# A nanobody against adenylate kinase, side chain by side chain

An arginine sat on a loop of our target, with a glutamine from the binder's CDR3 resting against it. The target was adenylate kinase from Ditrysia, and the binder was a nanobody.

The target sequence: MSAERILWKSQKTYFSIVHRRDRHHRSSVLAPIDTSKKPIVWVLGGPGSGKGTQCEKIIAKYGFTHLSTGDLLRAEVKSGSERAKCLTAIMERGELVPNEIVLDLLKEAILARADQSKGFLIDGYPREKSQGIAFEQAIAPVTVIIYFEASSETLTKRLLGRAESSGRADDNEETIKLRLKTFLDNNDLVLAQYPEKLRRINAEESVDVIFGEVQKILDPLVVN

The starting nanobody: ELQLVESGGGLVQAGGSLTVSCAASGFLVSKNMMGWSRQAPGKERELVAAIEPGKISSYADTVKGRFTISRDNAKNTLYLQMNSLKPEDTAMYYCAKIDVDDQYIRFYWGQGTQVTVSG

The two are predicted to dock like this:
Amino acid sequence: MSAERILWKSQKTYFSIVHRRDRHHRSSVLAPIDTSKKPIVWVLGGPGSGKGTQCEKIIAKYGFTHLSTGDLLRAEVKSGSERAKCLTAIMERGELVPNEIVLDLLKEAILARADQSKGFLIDGYPREKSQGIAFEQAIAPVTVIIYFEASSETLTKRLLGRAESSGRADDNEETIKLRLKTFLDNNDLVLAQYPEKLRRINAEESVDVIFGEVQKILDPLVVN
Amino acid sequence: ELQLVESGGGLVQAGGSLTVSCAASGFLVSKNMMGWSRQAPGKERELVAAIEPGKISSYADTVKGRFTISRDNAKNTLYLQMNSLKPEDTAMYYCAKIDVDDQYIRFYWGQGTQVTVSG
């Protein structure tokens, strides 16, 4: 059986399962999630930007629900669900996770916490131009986008420092530079779609200085 | 280069126990998400156990309470202890390195070790 047929069967199976169950849950809910009181914040930043540290501080101060696409995918893979089996079949070839799966995981997580959350911090999404559009169509409009910006030179130095301490073979300088270029190219296209909602923060400053700028952005969103 | 070599498979009676091992090279087991998958004839590959760096193990419902994933960081080796084995556990067992990035999942597999449960 060819890889293309395996992939096709996996996507078809996932599509049938998800749409059948979603139709039962969505037949009474036709509109997007109401976000009038609950901010949706996208956090963007390249590898080495310190984004993770800032997300931890945001959670600690504001109590936002942190939704990391990496964490959601890890949990789904470990769950043994039918969706996890589809993901395993797709991933045997090192291919991208279909956007539909990532988006469904995000929507499910938001819906499960919508009544109790103070706001949502979306980490690892979008990574492509079309994903931001799909998120807003299927879930809700973004409130603000925080971009932790650093020069490719700074990010490279930080990632090389991690590679020396970690011993990972895939973190050599050439691999690091390629990952950064791919991130920056896609990121520019995403950011260009949201000029009024975008807030750039200089991620080359200290952790506390960066968080001070984050607070200026987020404090107005937390009216209660 | 990255290599995963499974061993310890064999024939075992239903209700018995078996431990399979995975020797890793080219990366540190202690710093990566690792797992065990199995594939029975005519079936899709199924992740049955996973362990994260310094974190709690997770198990498929079909093996919970019977299987234990562990690692020896000094030997850079991953283990799967399988107890109370059933004929349904008969499969090729694969060691996996699991790379998860924001929206990418990649599995690196070994060649597998056969486990056959009779009775």

Numbering ran sequentially along each chain, without an antibody scheme. All the structures and binding outcomes here came from computation, and none was measured. Each variant was built on the best design so far, which I'll call the template.

## CDR1 and the edge of the site

We began with Lys31Arg, at a lysine that only grazed the target's Ser165 and Ser166. Were it adopted, the prediction said, the target would be held about equally tightly. The arginine lay against Ser166 and hydrogen-bonded to its backbone, but a bond at the edge may have been worth little in competition with water. The template kept its lysine.

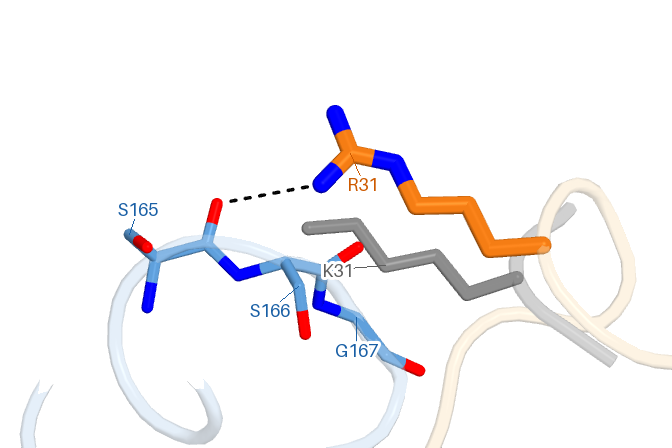
Lys31Arg beside target Ser165, Ser166 and Gly167, with the old side chain gray, the new one orange and target residues blue. The close-ups each come from a single predicted structure, whose polar contacts are dashed; a bond that most other predictions lack is treated as absent in the text.

## CDR3 and its surroundings

Next came Val100Ile/Gln103Asp/Tyr104Arg. The valine had rested on target Gly70 and Arg74, and the tyrosine on target Leu96. The glutamine had lain against the target's Val102, Tyr125 and Arg127, our opening arginine, and hydrogen-bonded to its Gln131 and to the backbones of its Val97 and Gly124. According to the prediction, this made the binder far worse at holding the target. No reliable bound structure emerged. I suspected the loss of the glutamine's network, though any of the mutations could have contributed.

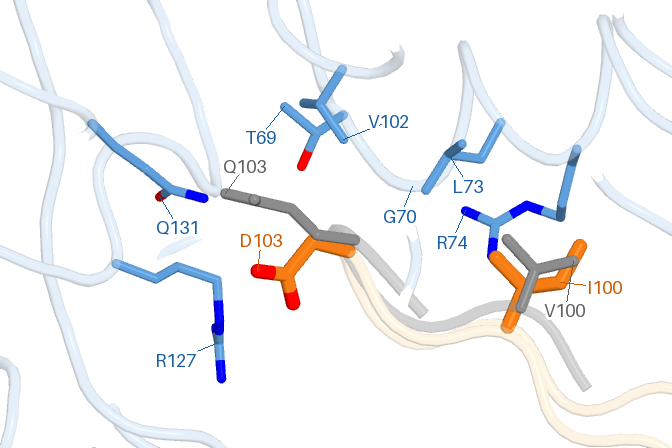
Gln103Asp and Val100Ile among target Gly70, Arg74, Arg127 and Gln131.

Asp102Glu lengthened an acid that touched target Gly124, lay near the like charge of target Asp123, and made backbone hydrogen bonds with target Thr69 and Gly70. Predicted binding after this mutation improved greatly. The glutamate kept all those contacts and added salt bridges to target Lys51 and Arg127. One extra methylene apparently brought the carboxylate within reach of both positive charges. This variant became the template.

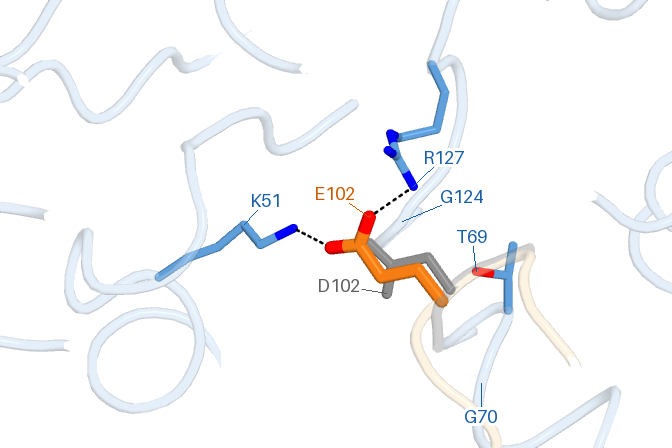
Asp102Glu with target Lys51, Thr69, Gly70, Gly124 and Arg127.

Phe107Trp enlarged a ring that leaned on target Thr88. If I had to sum up its predicted effect in a word, it'd be neutral. The tryptophan reached target Met91 as well, so there seemed to be room for a bigger ring but little reward for it. The phenylalanine stayed.

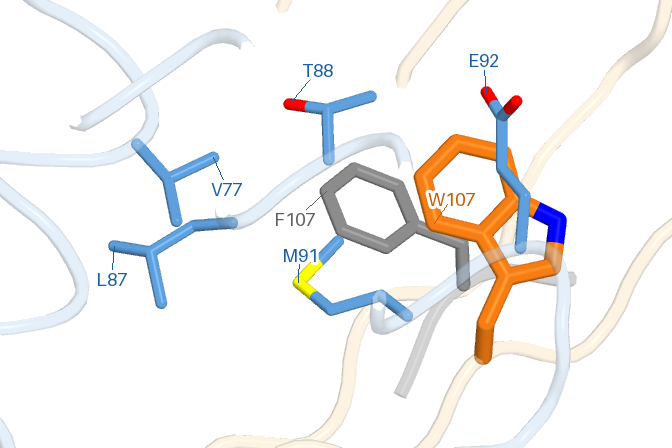
Phe107Trp near target Thr88, Met91 and Glu92.

Gln103Met changed only the glutamine that nestled against target Val102 and Arg127 and bonded to target Val97, Gly124 and Gln131. When modeled, it appeared to impair binding severely, and the nanobody could not be placed with confidence. Methionine offered similar length without the amide, which suggested that filling the space was insufficient and the side chain's hydrogen bonds mattered.

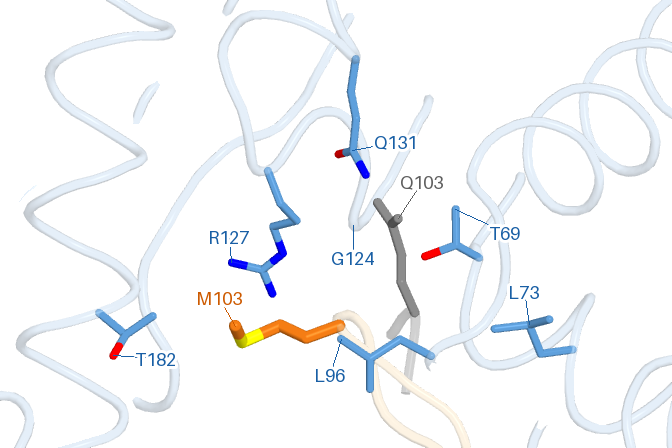
Gln103Met amid target Gly124, Arg127 and Gln131.

In Phe27Asp/Asp99Asn/Tyr104Thr, the phenylalanine had brushed target Gly167, the aspartate had skimmed target Arg168, and the tyrosine had covered target Glu95 and Leu96. Were this set adopted, the target would be expected to be held more weakly. The binder's Asp27 found no lasting partner, its Asn99 scarcely met target Asp170, and its Thr104 touched target Gly94, Glu95 and Leu96. Losing aromatic surface may have hurt, but I couldn't single out a cause.

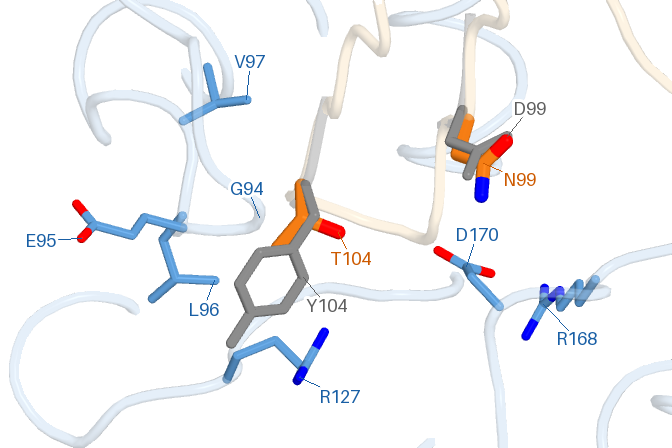
Tyr104Thr and Asp99Asn with target Gly94, Glu95, Leu96, Arg168 and Asp170.

Leu28Ile/Lys31Thr/Gln103Asn altered two CDR1 residues that lightly touched the target's Ser165 to Gly167 stretch, along with the glutamine bonded to target Gly124 and Gln131. By the prediction, it left the binder much worse at holding the target. There was no trustworthy pose to inspect. Asparagine retained the amide but plausibly fell short of its partners, although the CDR1 mutations clouded that reading.

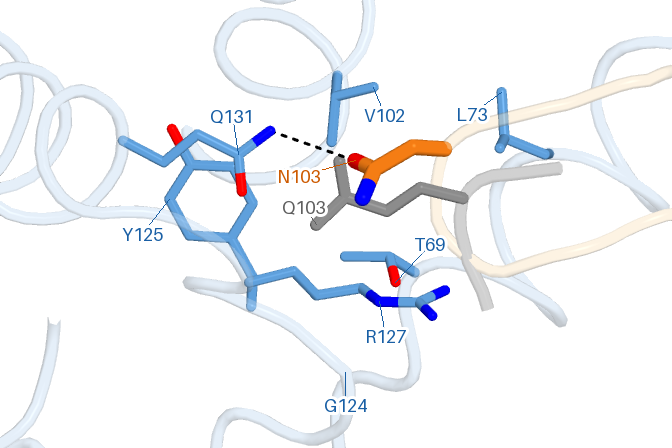
Gln103Asn with target Val102, Gly124, Arg127 and Gln131.

Gln103His/Tyr104Trp/Tyr108Asn replaced that same glutamine, the tyrosine on target Glu95 and Leu96, and a tyrosine just within reach of target Asp170. Computed binding deteriorated sharply, and the binder's placement became uncertain. A rigid imidazole may have been unable to reproduce the glutamine's bonding geometry, but it was not tested alone.

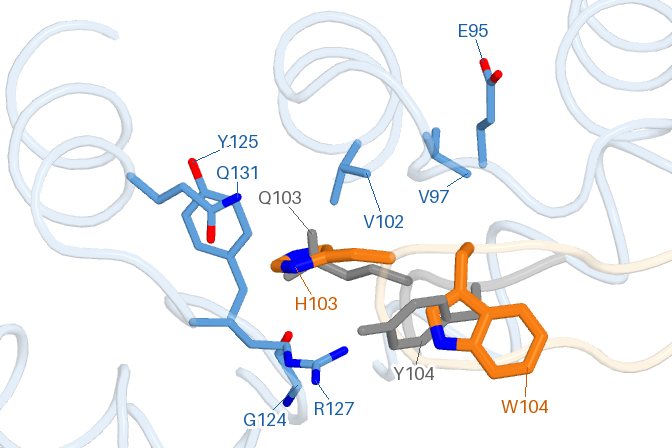
Gln103His and Tyr104Trp near target Glu95, Gly124, Arg127 and Gln131.

Then came Tyr104Trp by itself, again at the ring lying on target Glu95 and Leu96. In a word, the prediction was worse. The indole kept both neighbors and added target Gly94, while the binder's Arg45 gained a salt bridge to target Glu92. Those contacts didn't explain the decline, and they warned against equating more contact with a better design.

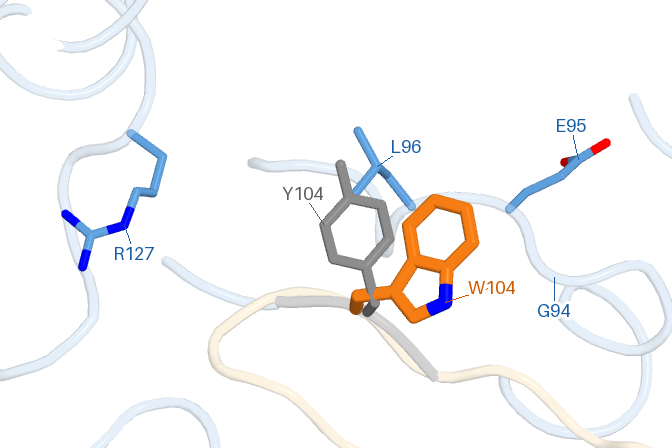
Tyr104Trp beside target Gly94, Glu95, Leu96 and Arg127.

Ile105Tyr changed a residue seated among the target's Leu73, Leu87, Met91 and Val97. In the model, it appeared to weaken binding drastically. No dependable complex was obtained. That hydrophobic pocket probably suited a compact, branched side chain and had trouble accommodating a long ring with a polar tip.

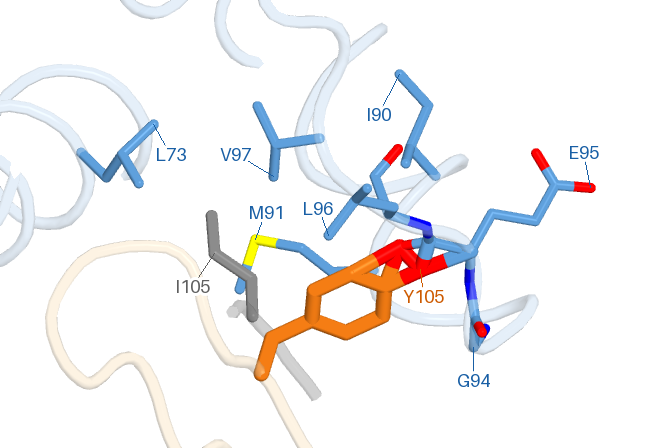
Ile105Tyr among target Leu73, Met91 and Val97.

Lys31Phe/Asp99Glu/Arg106Lys involved the lysine grazing target Ser165 and Ser166, the aspartate skimming target Arg168, and an arginine against target Gly94. Had it been adopted, the predicted hold on the target would have been weaker. The new phenylalanine lay on target Ser166 and Gly167, the glutamate had no stable contact, and the new lysine still met target Gly94. Nothing there clearly accounted for the loss.

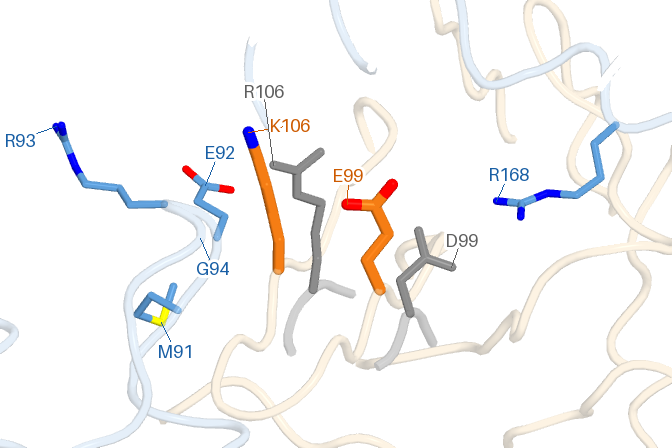
Arg106Lys and Asp99Glu with target Glu92, Gly94 and Arg168.

Glu102Gln neutralized the residue that bridged target Lys51 and Arg127. According to the calculation, the binder became far worse at holding the target, with no convincing bound arrangement. Since the two side chains were nearly the same size and shape, the negative charge was the likely missing ingredient.

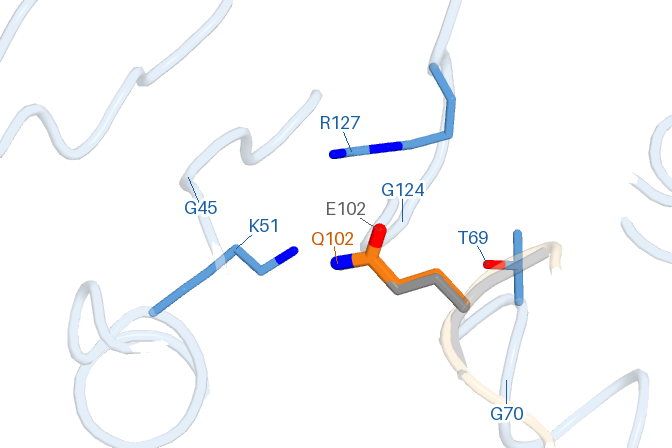
Glu102Gln with target Gly45, Lys51, Gly124 and Arg127.

Glu102Ser put a small hydroxyl side chain in place of the same salt-bridging glutamate. Modeled binding deteriorated greatly, and again no pose was secure. Serine had neither the charge nor the reach. Even the starting aspartate had supported a defined complex, so I inferred that this position needed an acid.

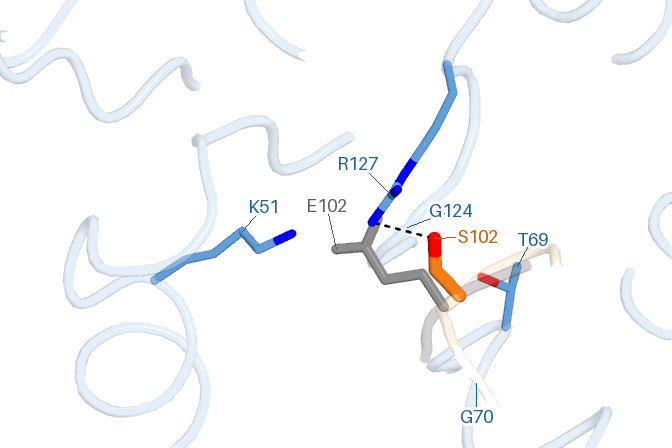
Glu102Ser with target Lys51, Thr69, Gly70 and Arg127.

Tyr104Phe/Ile105Leu/Phe107Tyr changed the ring on target Glu95 and Leu96, the isoleucine in the hydrophobic pocket, and the ring on target Thr88. If I had to sum up the prediction briefly, it'd be much worse. These were conservative swaps, yet the binding geometry was left unresolved. Leucine's different branching may have fitted the pocket poorly, though removing one hydroxyl and adding another could also have mattered. The template still carried only Asp102Glu.

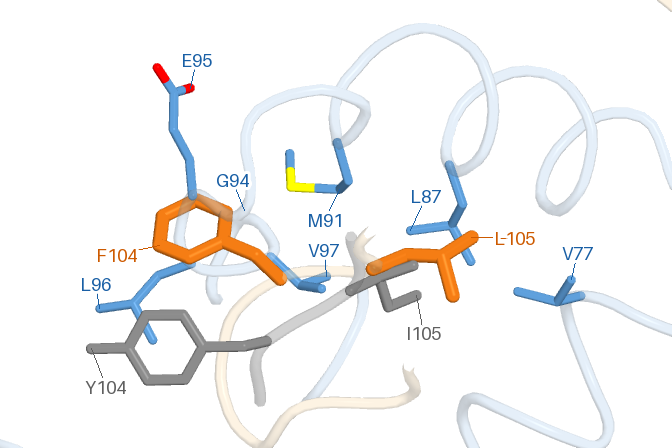
Ile105Leu and Tyr104Phe, laid onto the template's pose, with target Leu87, Met91, Leu96 and Val97.

## CDR2 and the flanks of the interface

Ser57Ala removed a hydroxyl from a CDR2 residue with no persistent target contact. What was modeled here appeared to enhance binding. The alanine made no steady contact either. Elsewhere, binder Glu52 gained a salt bridge to target Arg74 and binder Arg106 one to target Asp170, while binder Tyr104 lost its contact with target Leu96. Any effect was presumably indirect, perhaps through the shape of CDR2. This variant became the template.

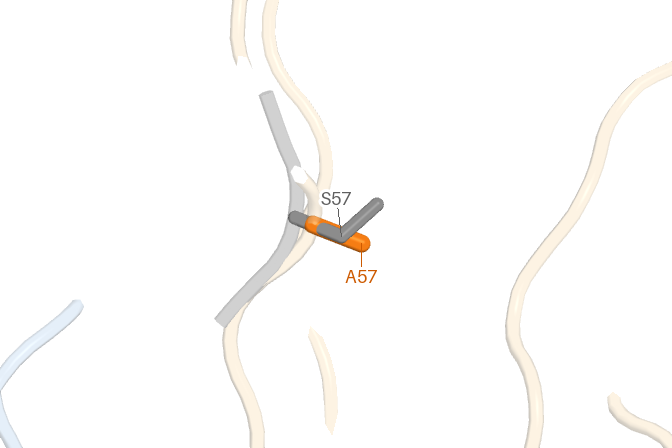
Ser57Ala, with no target residue close enough to be drawn.

In Ile56Pro/Ser58Gly/Asp101Trp, the isoleucine had brushed target Lys78, the serine had rested on it, and the aspartate had lacked a regular partner. With these mutations adopted, the target was predicted to be held more tightly. The proline made a backbone hydrogen bond with that lysine, the glycine hardly touched it, and the tryptophan settled on target Leu178 and Arg179.

The pose shifted too. The binder's Leu28 met target Arg168, its Asn32 bonded to the backbone of target Asp170, and its Lys97 formed a salt bridge with target Asp171. In exchange, its Leu47 left target Val77, its Tyr104 left target Gly94, and its Asp99 lost a salt bridge to target Arg168. Covering a nonpolar patch of helix with the indole was a plausible benefit, but no variant separated it from the CDR2 changes. All three mutations entered the template.

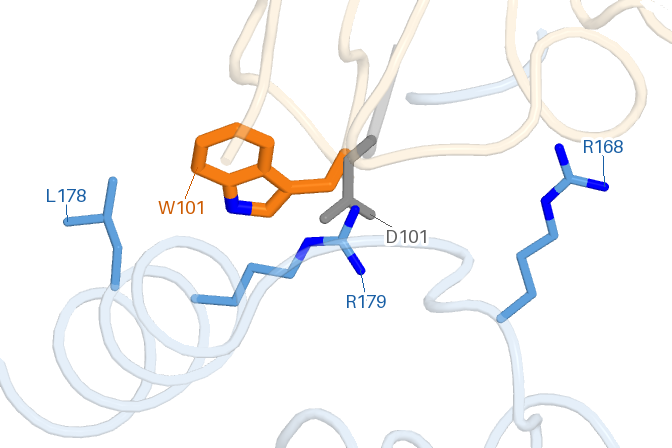
Asp101Trp beside target Arg168, Leu178 and Arg179.

Asn32Ser shortened the CDR1 residue that now bonded to the backbone of target Asp170. According to the prediction, it made the binder no better or worse at holding the target. The serine lost the bond and only grazed that aspartate, while binder Leu47 and Ile105 picked up target Val77 and Leu87, respectively. Perhaps the bond was worth little, or the added packing offset its loss. The asparagine stayed.

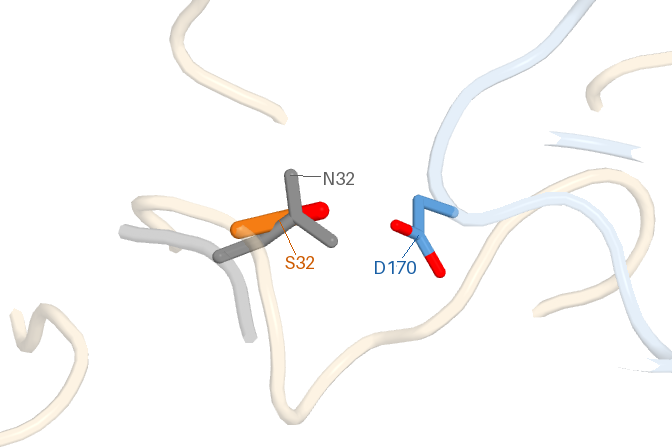
Asn32Ser next to target Asp170.

## The whole interface

The best design carried Ile56Pro/Ser57Ala/Ser58Gly/Asp101Trp/Asp102Glu. Its interface was modeled with confidence, and its predicted binding was far better than the starting nanobody's.

Its sequence: ELQLVESGGGLVQAGGSLTVSCAASGFLVSKNMMGWSRQAPGKERELVAAIEPGKPAGYADTVKGRFTISRDNAKNTLYLQMNSLKPEDTAMYYCAKIDVWEQYIRFYWGQGTQVTVSG

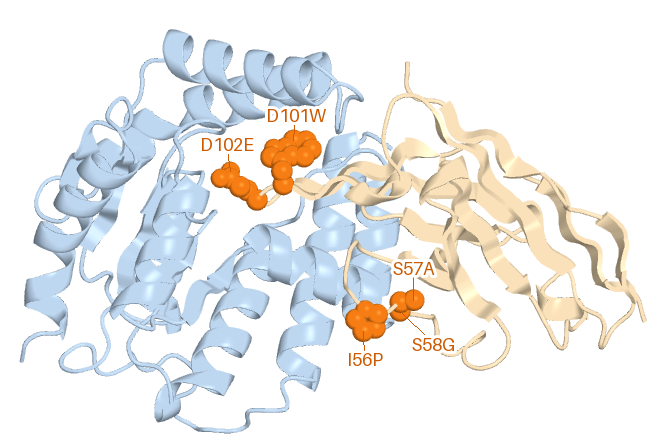
The whole final complex, with the target pale blue, the binder pale orange and side chains that differ from the start as orange spheres.

So what did this target want? Above all, the predictions favored a closely matched CDR3. That meant glutamate at binder position 102, with the charge and length to reach target Lys51 and Arg127; glutamine at 103, bonding to target Gly124 and Gln131; and isoleucine at 105, against target Leu73, Met91 and Val97. Tyrosine was preferred to tryptophan at 104.

Around that core, the predictions favored alanine at binder position 57 and, as a group, proline at 56, glycine at 58 and tryptophan at 101. They were indifferent to arginine at 31, serine at 32 and tryptophan at 107. They argued most strongly against removing the charge at 102, replacing the glutamine at 103, or putting a bulky, polar ring at 105.